The binder covered a surface of the double-stranded RNA-binding (DRBM) domain of human spermatid perinuclear RNA-binding protein that had three parts: a helix with exposed methionines and polar amides, a loop carrying valine, histidine and proline, and a cluster of lysines on another helix.

Target sequence: DLMNALMRLNQIRPGLQYKLLSQSGPVHAPVFTMSVDVDGTTYEASGPSKKTAKLHVAVKVLQAMGY

Starting binder, 87 residues: SLIEVENLRLDILVVVEYEQDLRRDKREARALIRELKRFAPGAGDEIRYLQHMVRVYKREIRETVQMYRQIRRRLAVAEVRAAIEQQ

Computed backbone of the complex, before any changes:
Amino acid sequence: DLMNALMRLNQIRPGLQYKLLSQSGPVHAPVFTMSVDVDGTTYEASGPSKKTAKLHVAVKVLQAMGY
Amino acid sequence: SLIEVENLRLDILVVVEYEQDLRRDKREARALIRELKRFAPGAGDEIRYLQHMVRVYKREIRETVQMYRQIRRRLAVAEVRAAIEQQ
């Protein structure tokens, strides 16, 4: 669980809107792809749950910001 | 300080949205379990996976509620501090 990443990013850039781009795969092995647009750049990532994909996106954004 | 209050308010928004997402995911998993039991009785592996996920969502909801309560307590203290600083 990367809840701290979500909180950290929201403090730096409040109000970011995460979007579900796709959901694929079988019921017992789904793949979710989430995205967010930050300062004109779109970041996306996938994971086995919406939560995991969203957290992966937040980490990508934080890394791009140098955190 | 006023920065601490603002950061805690932003944290609350993240936690509230997270709890809402978990509750929605739990409802959707339960609904799919009912559908599979009725219309696809041979989907035992899928049903067991979804039942496991419902248990995971329940646990995560409890943890998220506890986090919310902790952040609210910290916010109440921070608000008092900020009010004193304005005197």

All structures and effects on binding came from a computational model's assessment of the interface, and none was measured.

In the starting design, which was the initial baseline, the binder's first helix laid N7, L10, D11, V14 and Y18 along the target's methionine-bearing helix. Farther on, its E17, D21, D25 and E28 paired with target K54 and K50, and its L32 reached target V27. The binder's second helix met the target loop through E46, Y49 and L50, target K51 through E60, and target M3 through M67.

The first variant replaced Y with K at position 18 of the binder, and computed binding fell sharply. The tyrosine had rested against target M3 and K51, whereas with lysine the binder could not be placed reliably. A positive charge was probably a poor match for a site between a nonpolar methionine and another lysine. The tyrosine stayed.

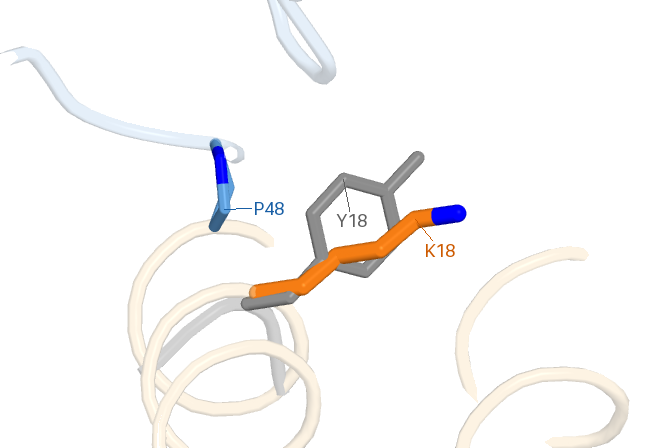
Y to K at position 18, with the old binder laid onto the new pose, showing the old side chain in gray, the new one in orange and target P48 in blue. Dashes in these pictures mark polar contacts in a single prediction; the text goes by what most predictions agree on, which may be fewer bonds.

Two replacements came together, E to F at position 17 and Y to L at position 49, for a large predicted loss. Binder E17 had formed a salt bridge with target K54, and binder Y49 had lain against target V27 and H28. No dependable complex emerged. The lost charge, the added bulk at 17 or the missing ring at 49 could each have mattered, and neither replacement was kept.

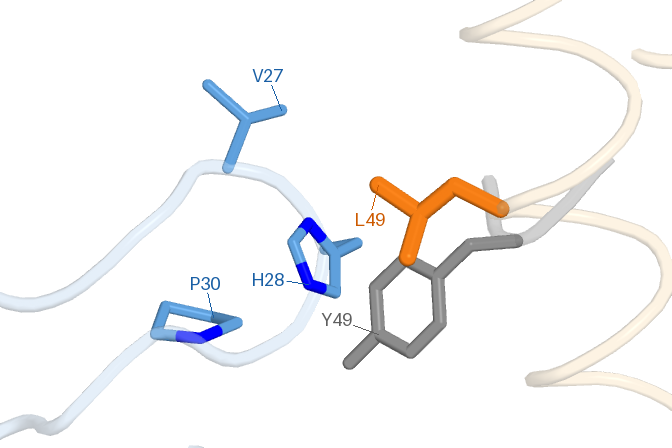
Y to L at position 49, with target V27, H28 and P30.

With E to D at position 46, the modelled interface improved. The glutamate had only leaned on target V27. Aspartate kept that contact and added hydrogen bonds to the backbone and side chain of target H28. Being one methylene shorter, it apparently held the same charge at a better distance from the loop. Binder E17 lost its salt bridge to target K54 and binder Y18 its contact with target K51, yet this variant became the baseline.

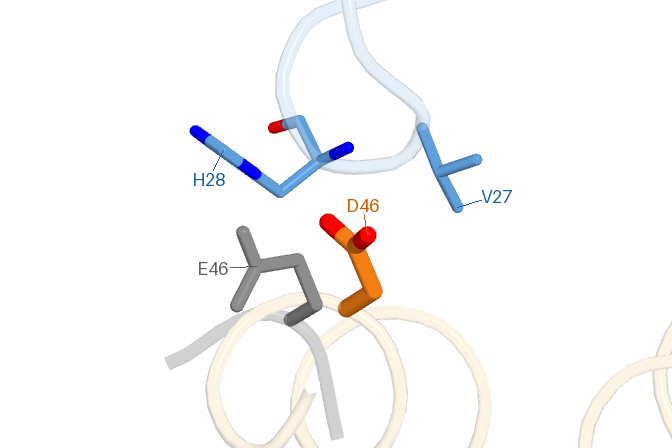
E to D at position 46, with target V27 and H28.

Y to M at position 18 left computed binding about level. The baseline tyrosine touched target L2 and M3, while the flexible methionine lay against M3 and K51. The salt bridge from binder E17 to target K54 returned, but binder D46 lost its hydrogen bond to the target H28 backbone and binder L32 left target V27. Such gains and losses may have cancelled, and the baseline stood.

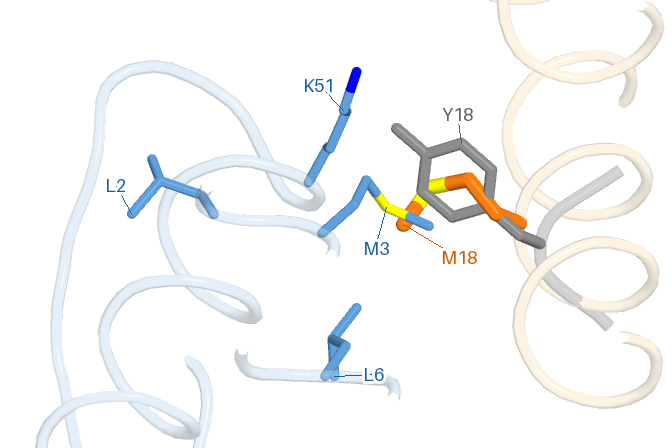
Y to M at position 18, with target L2, M3, L6 and K51.

Combining Y to D at position 18 with D to A at position 25 made the modelled interface deteriorate severely. In the baseline, binder Y18 covered target L2 and M3, and binder D25 paired with target K50. Now the binder sat differently, with D18 against target S49 and hydrogen bonded to the backbone of K50 and K51, and A25 against target H28 and P30. These new contacts evidently did not make up for the old arrangement. The pair was dropped, with no way to divide the blame.

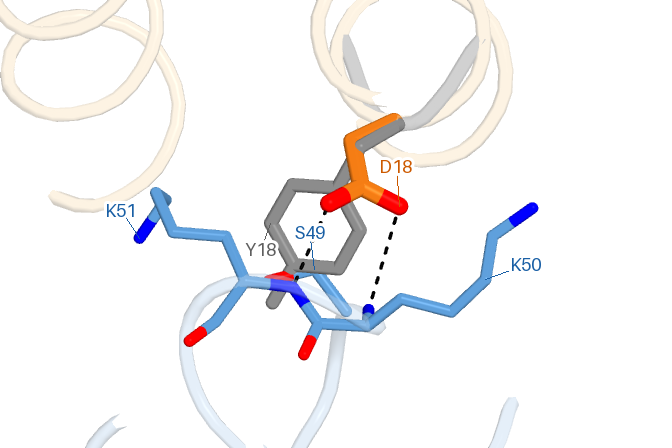
Y to D at position 18, with the old binder laid onto the new pose and target S49, K50 and K51 drawn.

Y to L at position 18 brought neither a predicted gain nor a loss. Like methionine, leucine exchanged the tyrosine's contact with target L2 for one with K51 while keeping M3, and binder E17 again paired with target K54. This suggested that the site needed nonpolar surface more than an aromatic ring. The baseline kept its tyrosine.

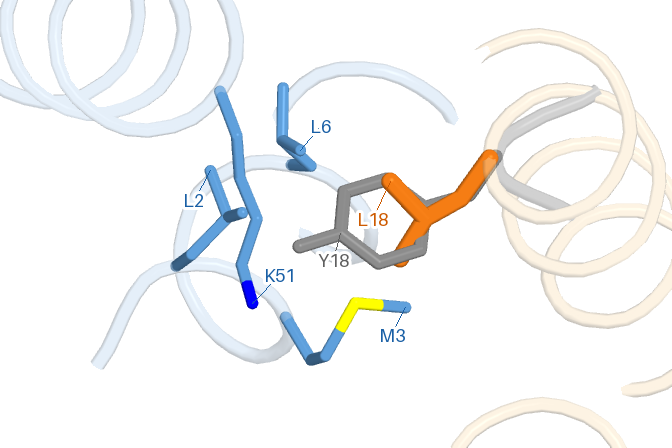
Y to L at position 18, with target L2, M3, L6 and K51.

After V to I at position 16 and T to A at position 64, computed binding went up slightly. Neither position, one in each of the two contacting helices, touched the target consistently before or after, so the contacts did not explain the result. Both new residues generally suit a helix better than the old ones, which might have helped. The two entered the baseline together.

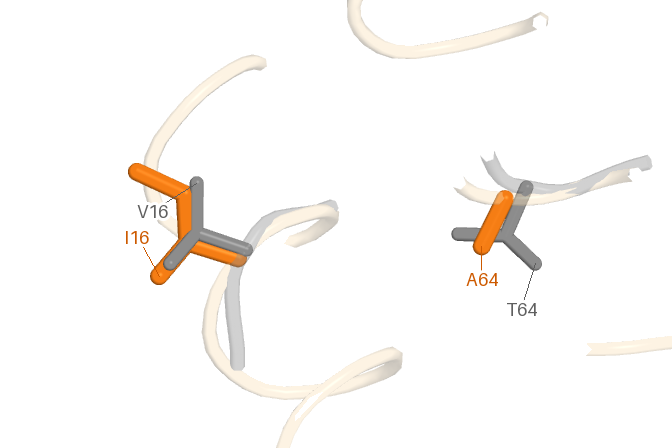
V to I at position 16 and T to A at position 64, with no target residue near enough to be drawn.

D to M at position 46 produced a large predicted loss. The aspartate had touched target V27 and hydrogen bonded to H28, and with methionine the binder's placement became uncertain. A longer, nonpolar side chain cannot reproduce a carboxylate's hydrogen bonds, which was the likely cause. D46 was retained.

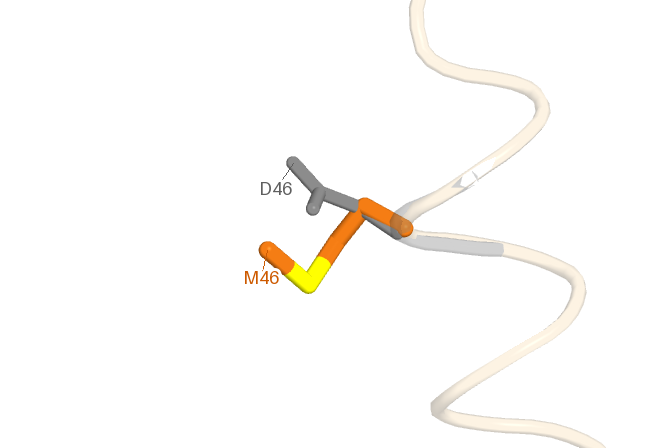
D to M at position 46, with the old binder laid onto the new pose and no target residue near enough to be drawn.

V to W at position 14, together with L to F at position 50, sent computed binding far down. Binder V14 had nestled among target L6, M7 and N10, and binder L50 had touched target V27. In the altered pose they traded regions: W14 lay on target V27, H28, P30 and F32, and F50 on target M7. One or both larger side chains probably failed to fit the original arrangement, and neither was carried forward.

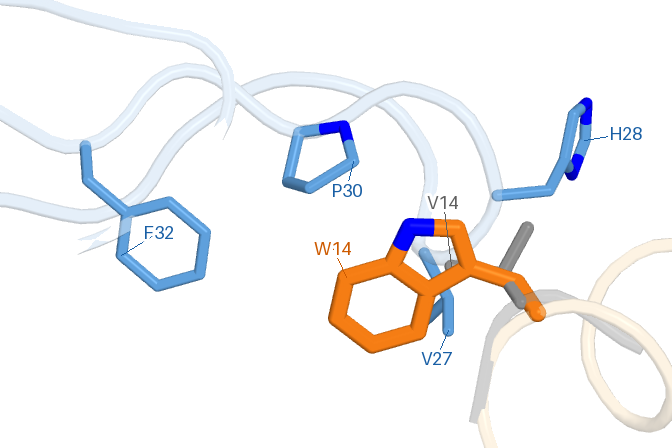
V to W at position 14, with the old binder laid onto the new pose and target V27, H28, P30 and F32 drawn.

With D to Y at position 25, the modelled interface deteriorated badly. The aspartate had made a salt bridge with target K50, and the variant had no clear binding mode. A bulky neutral ring presumably could not stand in for a compact acid facing the lysines. The earlier variant with alanine here fitted that reading, although it had carried a second replacement. The baseline was unchanged.

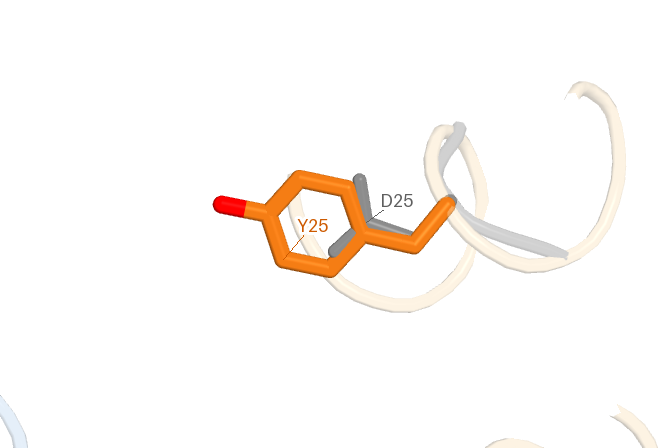
D to Y at position 25, with the old binder laid onto the new pose and no target residue near enough to be drawn.

V to L at position 14 also gave a large predicted loss. Where valine had fitted against target L6, M7 and N10, leucine yielded no trustworthy complex. Leucine is likewise nonpolar, but has an extra carbon and branches farther from the backbone. The site therefore seemed sensitive to size and shape, in keeping with the tryptophan variant, and valine remained.

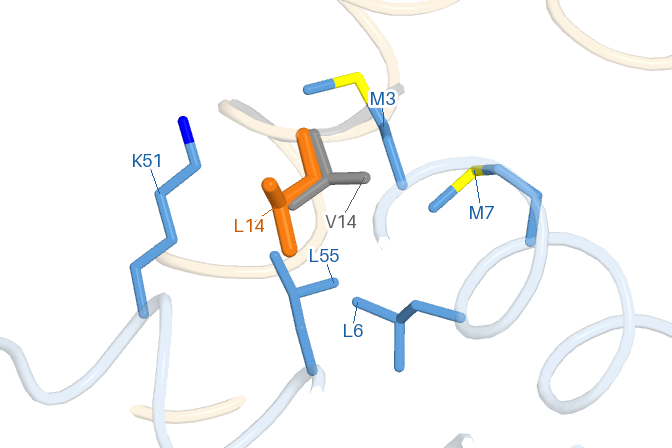
V to L at position 14, with the old binder laid onto the new pose and target M3, L6, M7, K51 and L55 drawn.

Y to M at position 18 was tried again, now alongside I16 and A64, and computed binding went up. Tyrosine had touched only target M3 in this baseline, whereas methionine also reached K51, whose long hydrocarbon stem offers nonpolar surface. Binder E17 regained target K54 and binder E60 settled against K51, while binder V15 and Y49 lost touch with target M3 and V27, respectively. Unlike before, binder D46 kept its hydrogen bonds and binder R24 no longer sat near the like charge of target K50. That may explain why the same replacement fared differently in a new background. M18 joined the baseline.

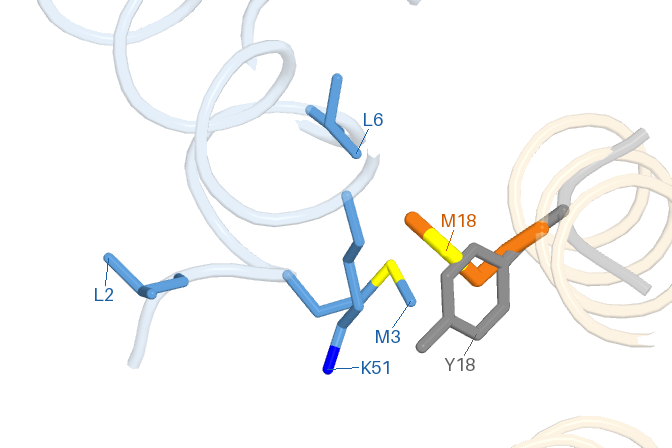
Y to M at position 18, with target L2, M3, L6 and K51.

D to S at position 46 drove computed binding steeply down. Serine only grazed target V27 and made none of the aspartate's hydrogen bonds to H28. Binder Y49 gained a contact with V27, but binder L32 lost its own, and binder D21 and E28 lost their salt bridges to target K54 and K50. Being small and polar was apparently not enough: the loop seemed to need aspartate's particular reach and charge. The replacement was discarded.

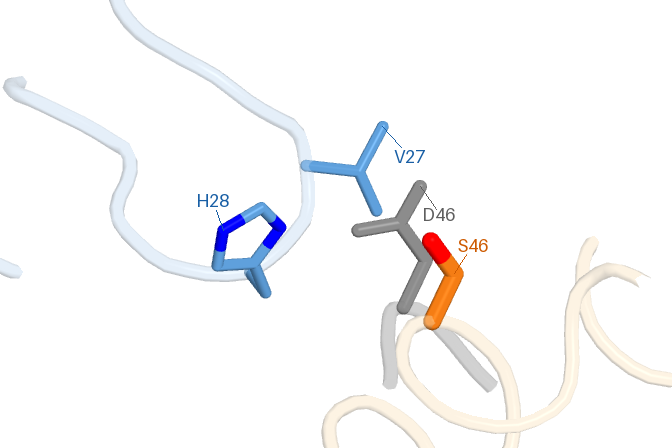
D to S at position 46, with target V27 and H28.

N to D at position 7 made no appreciable difference to the modelled interface. Both side chains rested on target Q11 at one end of the site. Their shapes are nearly identical, and the added charge seemed unimportant beside a neutral glutamine. The baseline kept N7.

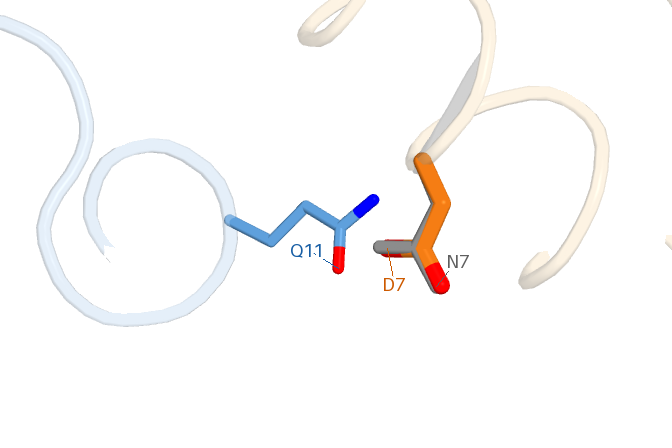
N to D at position 7, with target Q11.

Pairing Y to Q at position 49 with E to Y at position 60 led to a large predicted loss. Binder Y49 had covered target H28 and P30, and binder E60 had both lain against target K51 and formed a salt bridge with it. The variant could not be positioned with any certainty. It had given up a ring at the loop and a charge at the lysines at once, so either could have been responsible. Both replacements were set aside.

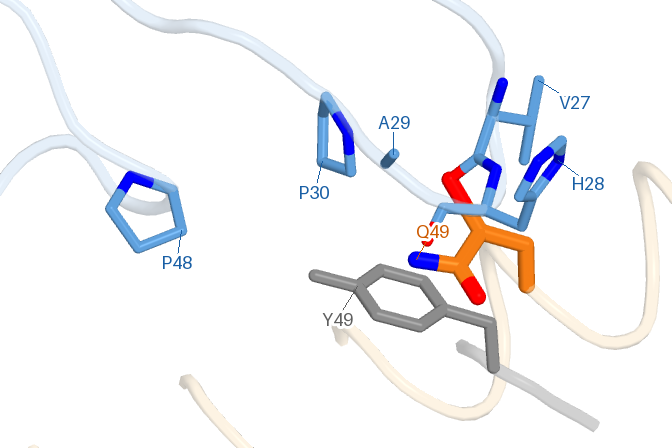
Y to Q at position 49, with target V27, H28, A29, P30 and P48.

After E to Q at position 17, computed binding held roughly steady. The salt bridge to target K54 dwindled to a glancing contact, and binder R24 again came near target K50. Binder D21 still paired with K54, which may have made the charge at 17 dispensable. E17 stayed in the baseline.

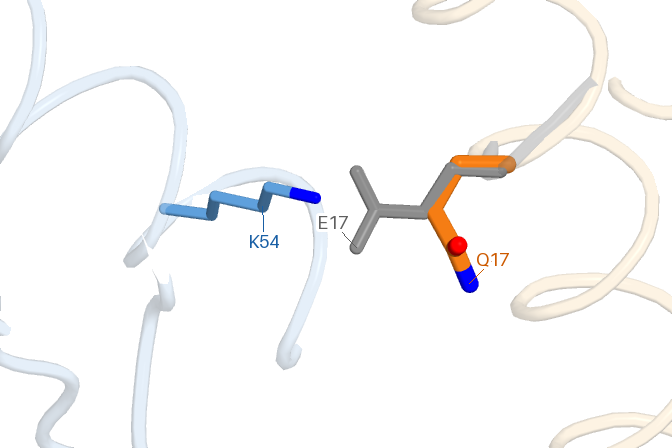
E to Q at position 17, with target K54.

E to Y at position 60, on its own, made the modelled interface deteriorate greatly. The glutamate's packing and salt bridge with target K51 gave way to a complex with no settled geometry, probably through the lost charge, the added bulk or both. This replacement was thus sufficient for a loss like that of the earlier pair, leaving the effect of glutamine at 49 unknown. E60 was kept.

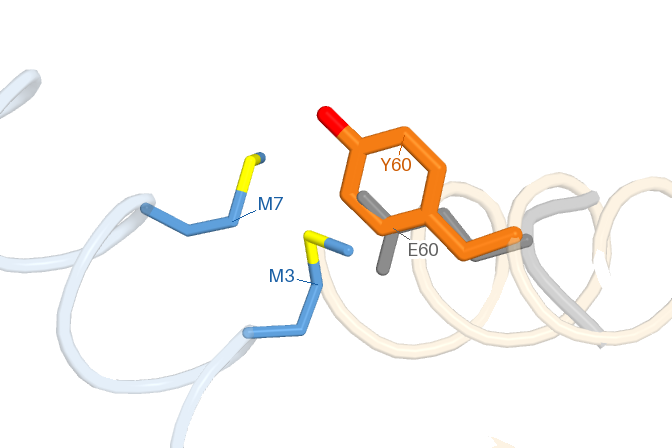
E to Y at position 60, with the old binder laid onto the new pose and target M3 and M7 drawn.

The best design carried V to I at position 16, Y to M at position 18, E to D at position 46 and T to A at position 64. Its interface was modelled with confidence and represented a large predicted gain over the start.

Best design: SLIEVENLRLDILVVIEMEQDLRRDKREARALIRELKRFAPGAGDDIRYLQHMVRVYKREIREAVQMYRQIRRRLAVAEVRAAIEQQ

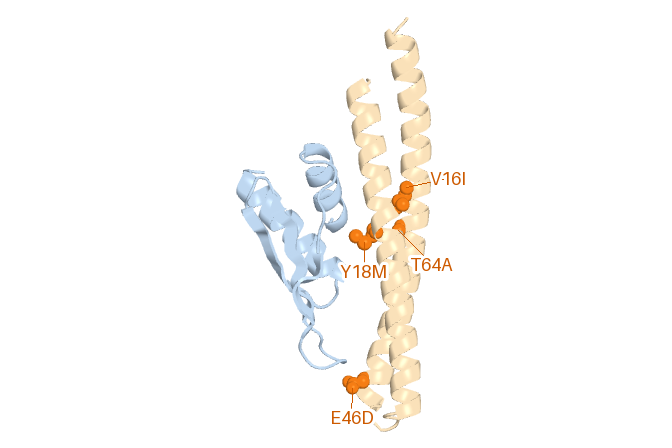
The whole final complex, with the target in pale blue, the binder in pale orange and the side chains that differ from the start as orange spheres.

Against the target's methionine-bearing helix, the predictions favored a compact valine at binder position 14 and a nonpolar side chain at 18, with methionine ahead of tyrosine once I16 and A64 were present. At the target loop they favored aspartate at binder position 46, hydrogen bonded to H28, over glutamate and especially over serine or methionine. Binder Y49 and L50 also covered that loop, but were never replaced alone, so their individual importance remained open.

Facing the target's lysines, the predictions favored acids at binder positions 25 and 60, paired with K50 and K51. Binder D21 and E28 supplied further, untested salt bridges, while position 17 tolerated glutamine and position 7 tolerated aspartate. The replacements to avoid, on the computed evidence, were a larger side chain at 14, a lysine and possibly any charge at 18, loss of the short carboxylate at 46, and tyrosine in place of the acids at 25 and 60.